The target was the bacterial oxidative damage protection protein: MATLKCSRCGQEREAVTNVAFYTGDVKDKLMANACQVCWDEWIKMQIMIINEYRLNLMDPKTDEFLNKQVLAFFNLDGGAKQASVDYVPPEGAE

The starting binder was this nanobody: QVQLQESGGGLVQTGGSLRLSCKASGRTRWIYWNAWSRQAPGKQREFVASINNLDGKTYYSGSVKGRFTVSRDNAKETVYLQMNDLKPEDSAVYYCAADFNYGGGGGSEDYDYWGRGTQVTVSS

All the structures and binding effects that follow came from computation, and none was measured.

## Trial 1: Y32F, F100W, D112A

We begin with Y32F, F100W and D112A (numbered sequentially along the chain), which together ranked lower than the starting design, our first baseline. In the binder's CDR1 loop, Tyr32 had rested on target Phe21. In CDR3, Phe100 had covered target Leu57 and Met58, while Asp112 had no lasting contact. Tryptophan may have been too bulky, but the variant could not be placed reliably on the target.

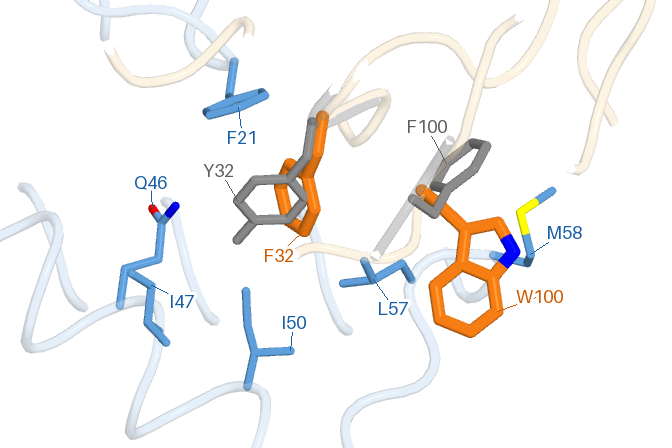
Y32F and F100W near target Phe21, Leu57 and Met58, with old side chains gray, new ones orange and target residues blue. Dashes in these pictures mark polar contacts in a single prediction; the text follows the consensus of the predictions, so the two can differ.

## Trial 2: I31L, F100V, Y102F

The combination of I31L, F100V and Y102F was computed to be unfavorable. Binder Ile31 had only grazed target Phe21, and binder Tyr102 had leaned on target Ile47. Valine offered less reach toward target Leu57 and Met58, and Y102F removed a hydroxyl. Without a dependable model of the complex, either loss remained a possible cause.

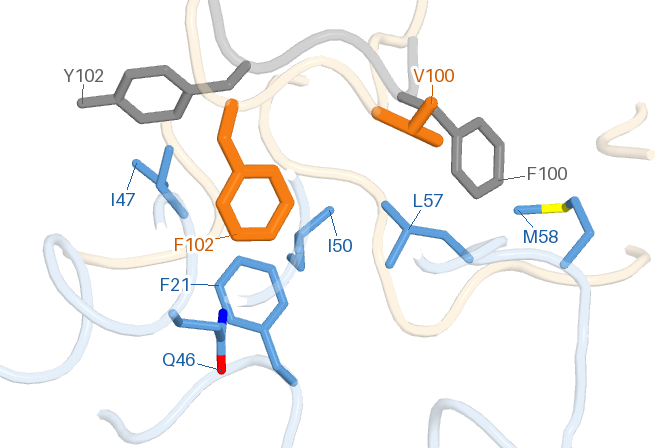
Y102F and F100V beside target Ile47, Leu57 and Met58.

## Trial 3: L54F, Y102R

With L54F and Y102R, the design ranked lower. Leu54, in CDR2, had contacted target Phe21 and Ile43. One mutation enlarged that side chain, and the other put a charge where tyrosine had met target Ile47. Either might have fitted this nonpolar surface poorly, though the new arrangement was uncertain.

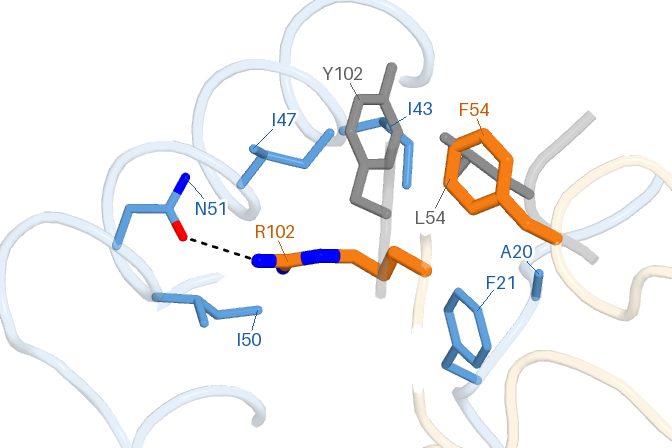
L54F and Y102R with target Phe21, Ile43 and Ile47.

## Trial 4: R29Y, L54F

Pairing R29Y with L54F was computed to be unfavorable. Binder Arg29 had lain against target Phe21, Tyr22 and Asp63, hydrogen bonding to the Phe21 backbone and to target Asn67. Tyrosine probably could not replace arginine's several hydrogen bond donors, but no clear binding mode emerged, and L54F may have contributed.

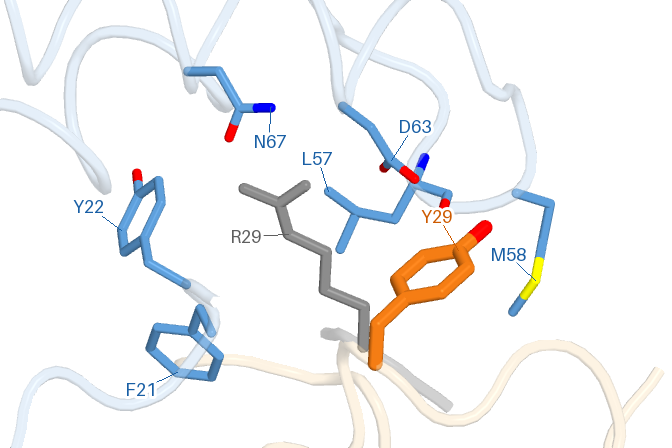
R29Y, overlaid on the earlier design's pose, near target Phe21, Tyr22, Asp63 and Asn67.

## Trial 5: N53M, L54S, G107Y

Next came N53M, L54S and G107Y, which ranked higher and became the baseline. Binder Asn53 had brushed target Asn18 and Ala20, and methionine brushed only Ala20. Binder Ser54 kept leucine's contact with target Phe21 but gave up Ile43, while CDR3 position 107 had no steady partner before or after. These contacts did not explain the gain.

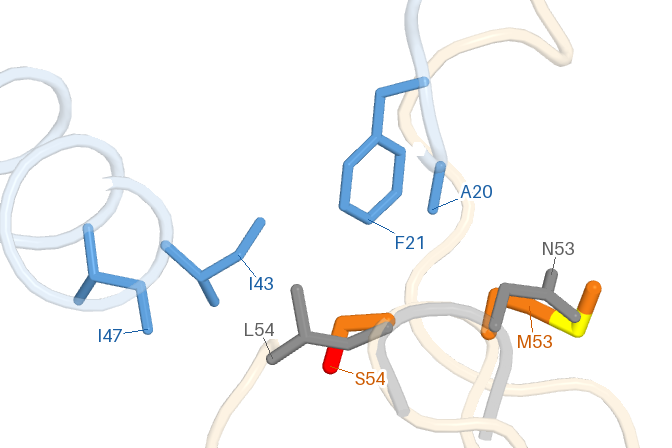
L54S and N53M beside target Ala20, Phe21 and Ile43.

## Trial 6: R29I, S54A, F100M

Against this baseline, R29I, S54A and F100M ranked far lower. Isoleucine's side chain could not supply arginine's hydrogen bonds to target Phe21 and Asn67, a plausible cost. But the binder also lost a hydroxyl beside Phe21 and a ring against target Leu57 and Met58, and there was no trustworthy structure to help separate these effects.

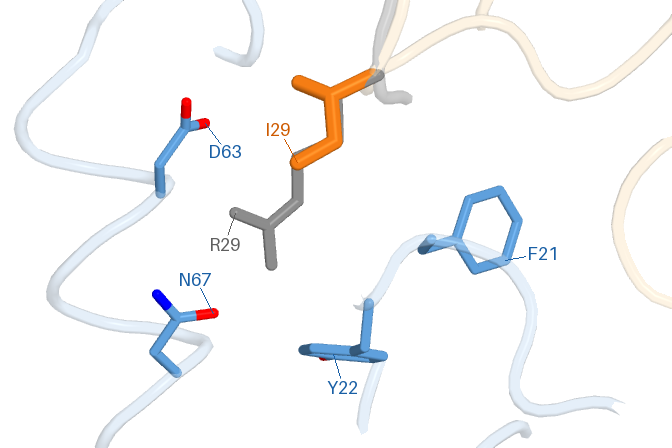
R29I, superimposed on the earlier design's pose, with target Phe21, Tyr22, Asp63 and Asn67.

## Trial 7: Y32F, F100R, D112A

Together, Y32F, F100R and D112A were computed to be favorable and were carried forward. Binder Phe32 stayed on target Phe21 but lost tyrosine's hydrogen bond to target Gln46. Binder Arg100 held target Met58 without Leu57, and position 112 remained unengaged. Elsewhere in the binder, Met53 replaced Ser54 against Phe21, and Arg27 lost its bond to the Met58 backbone.

Those changes did not account for the gain. Trial 1 had used tryptophan at 100 with the same companions, hinting that arginine suited the site better, although the baselines differed.

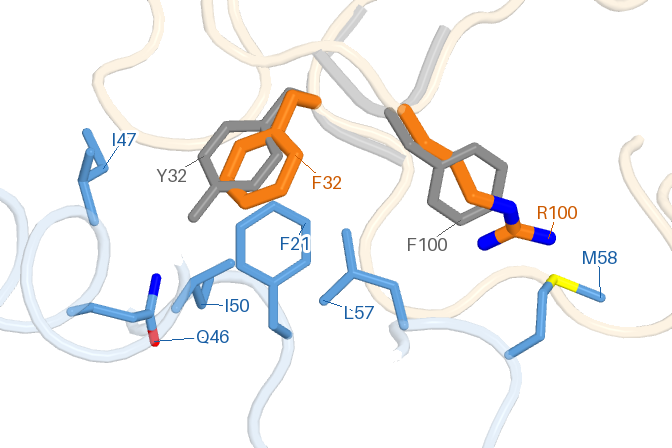
Y32F and F100R near target Phe21, Gln46, Leu57 and Met58.

## Trial 8: W30L, S54I

Introducing W30L and S54I gave a design that ranked far lower. Binder Trp30 had nestled among target Phe21, Tyr22, Gln46, Leu57 and Leu66 while donating a hydrogen bond to target Asp63. Leucine had neither that breadth nor that donor. S54I also added bulk at a lightly touching position, and with the variant's placement unresolved, neither mutation could be blamed alone.

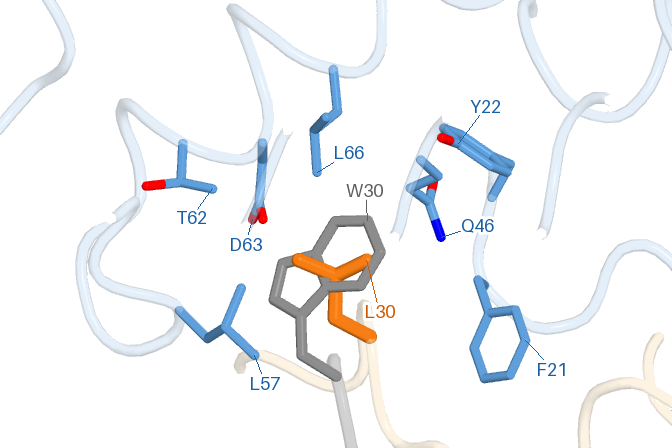
W30L among target Phe21, Tyr22, Leu57, Asp63 and Leu66.

## Trial 9: R29F, I31M, F32W

Three CDR1 mutations, R29F, I31M and F32W, were computed to be strongly unfavorable. All three original residues had bordered target Phe21. Phenylalanine removed the hydrogen bonding group of binder Arg29, and tryptophan may have crowded Phe21, though no convincing complex was available to check this.

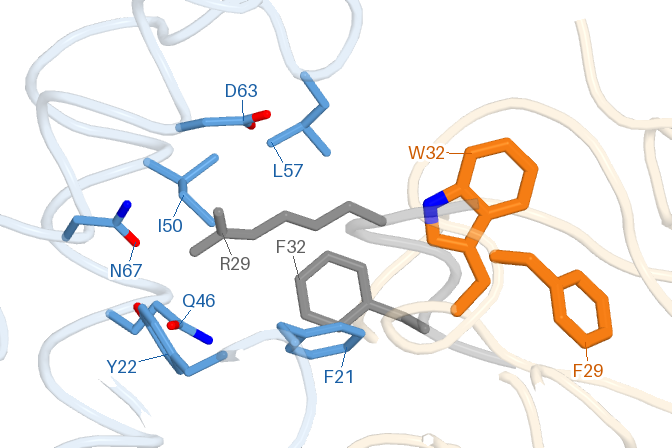
R29F and F32W, laid over the earlier design's pose, near target Phe21, Tyr22 and Asn67.

## Trial 10: M53N, S54L

M53N and S54L, which restored two starting residues, ranked far lower. Yet binder Asn53 still met target Phe21, and binder Leu54 settled against target Phe21 and Ile43, which serine had only skimmed. More contact did not mean better predicted binding. The result supported the CDR2 pair from trial 5, without showing which member mattered.

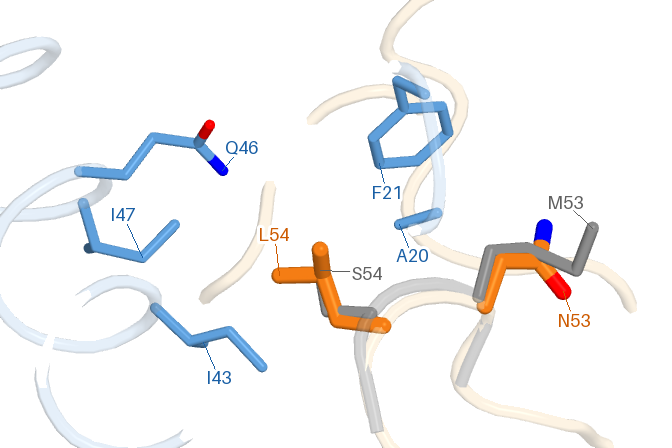
S54L and M53N beside target Ala20, Phe21 and Ile43.

## Trial 11: R27K, I31F, Y102D

The variant carrying R27K, I31F and Y102D ranked far lower. In CDR1, Arg27 had formed a salt bridge with target Asp63, bonded to the target's Leu57 backbone and rested on its Met58. Lysine kept the charge but perhaps could not span those partners. Aspartate replaced a tyrosine that had contacted target Ile47 and hydrogen bonded to target Asn51, while position 31 grew bulkier. The new contacts could not be established.

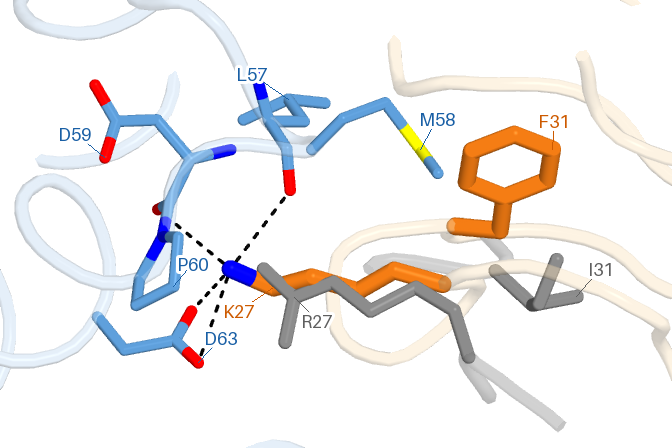
R27K and I31F, shown with target Leu57, Met58 and Asp63.

## Trial 12: R27K, W30F, I31E

Combining R27K with W30F and I31E was computed to be highly unfavorable. Binder Arg27 and Trp30 had both engaged target Asp63. Phenylalanine remained aromatic but lacked tryptophan's hydrogen bond donor, and glutamate introduced a charge near target Phe21. Any of the three could have unsettled CDR1, but the modelled complex was too uncertain to say.

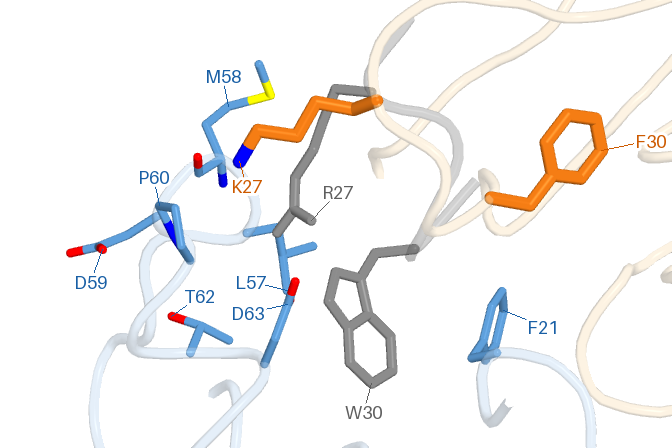
W30F and R27K, placed on the earlier design's pose, near target Phe21, Leu57 and Asp63.

## Trial 13: I31L, G104L

With I31L and G104L, the design ranked higher and took over as the baseline. Binder Leu31 grazed target Phe21 just as isoleucine had, and CDR3 position 104 still had no steady partner. However, the binder's framework residue Asn74 gained a hydrogen bond to the backbone of target Ala20. The benefit may have been indirect, through loop shape or how the nanobody sat.

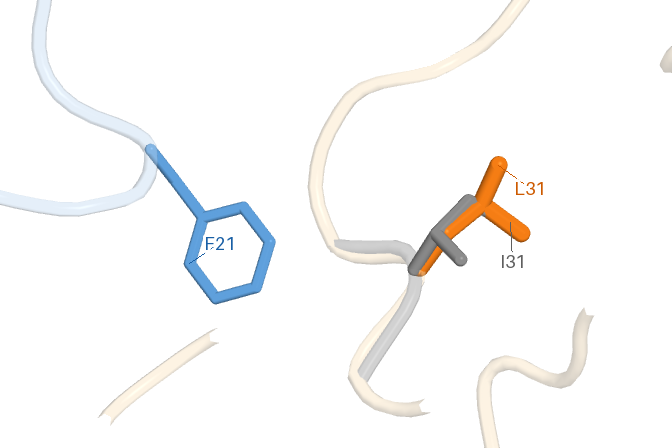
I31L beside target Phe21.

## Trial 14: K57S, G103D, G106P

K57S, G103D and G106P left the ranking about the same and were not kept. Binder positions 57, in CDR2, and 106, in CDR3, made no lasting target contact in either form, and the new Asp103 only just reached target Asn51. That fitted a peripheral role for all three.

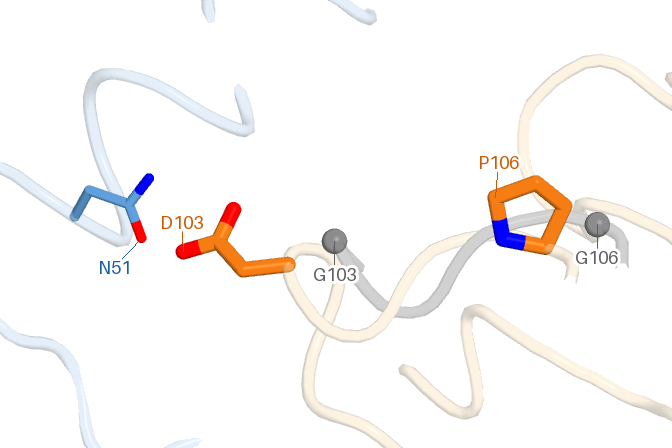
G103D and G106P, shown with target Asn51.

## Trial 15: L31I, D55M, R100N

The set L31I, D55M and R100N was computed to be strongly unfavorable. In CDR2, Met55 pressed against target Asp40 and Ile43, where aspartate had merely brushed Ile43. But binder Arg100 had by now covered both target Leu57 and Met58, and the shorter asparagine scarcely reached them. Although position 31 still grazed target Phe21, binder Trp30 lost target Tyr22, and binder Asn74 lost its bond to target Ala20. These losses plausibly outweighed the added packing.

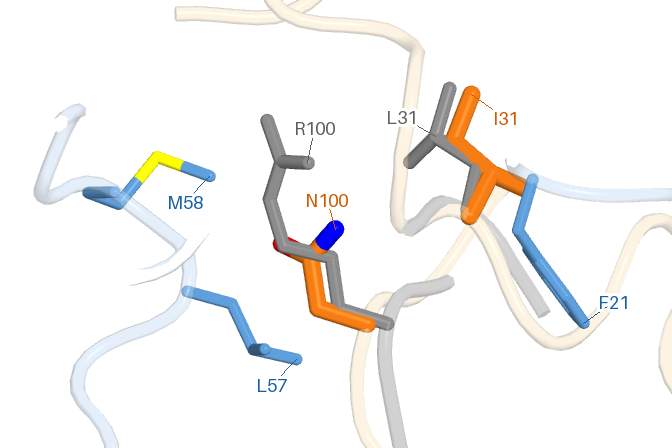
R100N and L31I near target Phe21, Leu57 and Met58.

## Trial 16: M53N, S54L

Applied to the current baseline, M53N and S54L ranked far lower. Binder Ser54 had by now settled on target Ile43, and leucine added target Phe21 and Ile47. Binder position 53 stayed on Phe21, and binder Phe32 gained target Leu57. The framework bond to target Ala20 disappeared, but that could hardly be the whole explanation, since this pair had also fared badly before the bond existed.

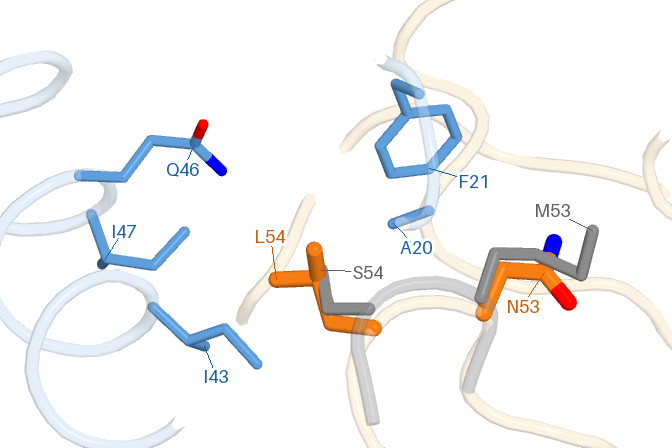
S54L and M53N with target Phe21, Ile43 and Ile47.

## Trial 17: G105S, G106P

Two CDR3 mutations, G105S and G106P, were computed to be roughly neutral, so the baseline stood. Neither position engaged the target steadily before or after. Replacing glycines, particularly with proline, usually stiffens a loop, but any stiffening here brought no evident advantage.

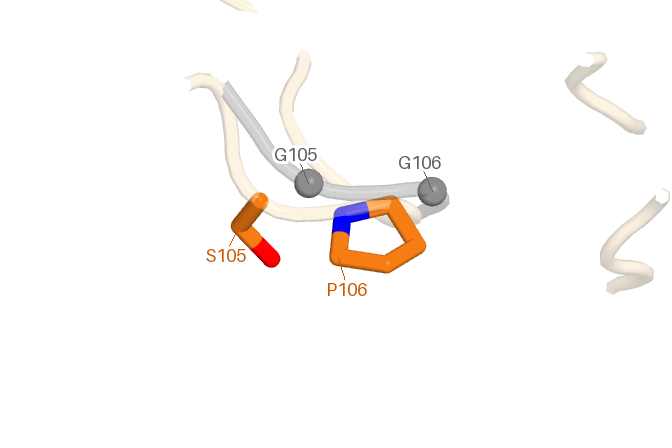
G105S and G106P, with no target residue near enough to be drawn.

## Trial 18: L31I, M53N, S54L

Reverting three positions through L31I, M53N and S54L gave a design that ranked far lower. Binder Ile31 touched target Phe21 lightly, as leucine had, while binder Asn53 only skimmed the ring that methionine had lain against. Binder Leu54 again spread across target Phe21, Ile43 and Ile47, and the framework bond to target Ala20 again vanished. Perhaps the original CDR2 pair seated the nanobody less well.

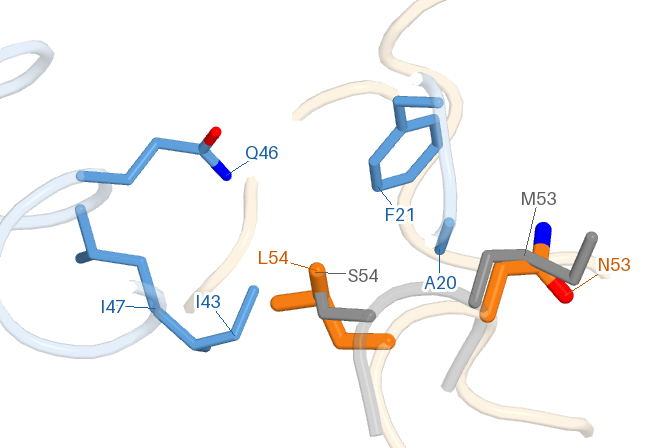
S54L and M53N near target Ala20, Phe21, Ile43 and Ile47.

## Trial 19: R27K, F32L, Y102R

Taken together, R27K, F32L and Y102R were computed to be highly unfavorable. Besides altering the binder's salt bridge partner for target Asp63, they removed two rings: binder Phe32 had lain on target Phe21 and Ile50, and binder Tyr102 on target Ile47. Poorer coverage of that nonpolar surface was a reasonable guess, but the variant had no well-defined placement.

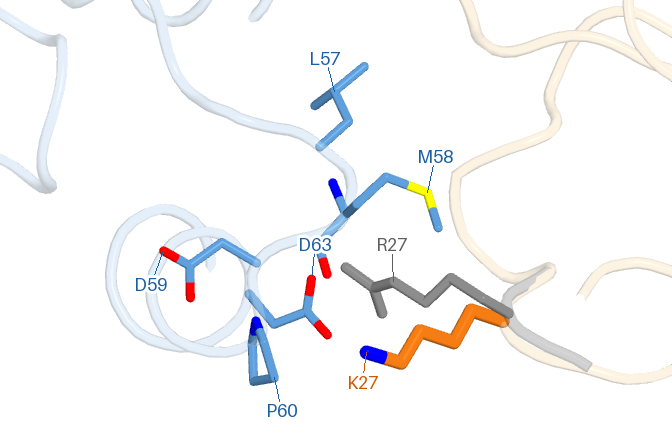
R27K, overlaid on the earlier design's pose, beside target Leu57, Met58 and Asp63.

## What the predictions favored

The best design came from trial 13 and ranked far higher than the start, with a moderately confident predicted interface. It carried I31L, Y32F, N53M, L54S, F100R, G104L, G107Y and D112A.

Its sequence was: QVQLQESGGGLVQTGGSLRLSCKASGRTRWLFWNAWSRQAPGKQREFVASINMSDGKTYYSGSVKGRFTVSRDNAKETVYLQMNDLKPEDSAVYYCAADRNYGLGGYSEDYAYWGRGTQVTVSS

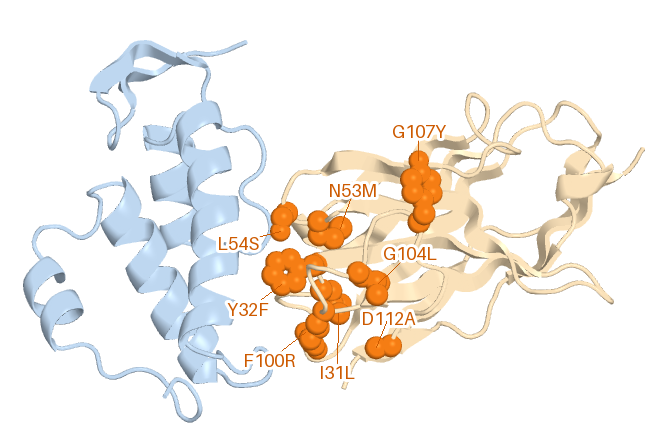
The final complex, with the target pale blue, the binder pale orange and side chains that differ from the start as orange spheres.

So what did this target want? The predictions favored a CDR1 that combined hydrogen bonding with broad packing: Arg27 at target Asp63 and the Leu57 backbone, Arg29 between the target's Phe21 backbone and Asn67, and Trp30 in the hydrophobic patch beside Asp63. Every variant that altered one of these ranked lower, even with lysine for arginine, although other mutations always came along.

Around that core, the predictions favored aromatic Phe32 on target Phe21 and Ile50, Tyr102 on target Ile47, and a long side chain at binder position 100, here arginine, across target Leu57 and Met58. In CDR2 they preferred flexible Met53 paired with small Ser54. Binder Leu31 and Leu104 helped as a pair, and the final framework met target Asn18 through Arg72 and Asn74, the latter also bonding to target Ala20.

They argued against stripping CDR1 of its hydrogen bond donors, against restoring binder Asn53 with Leu54 despite the extra packing and, more tentatively, against a charge at binder position 102 or a short side chain at 100.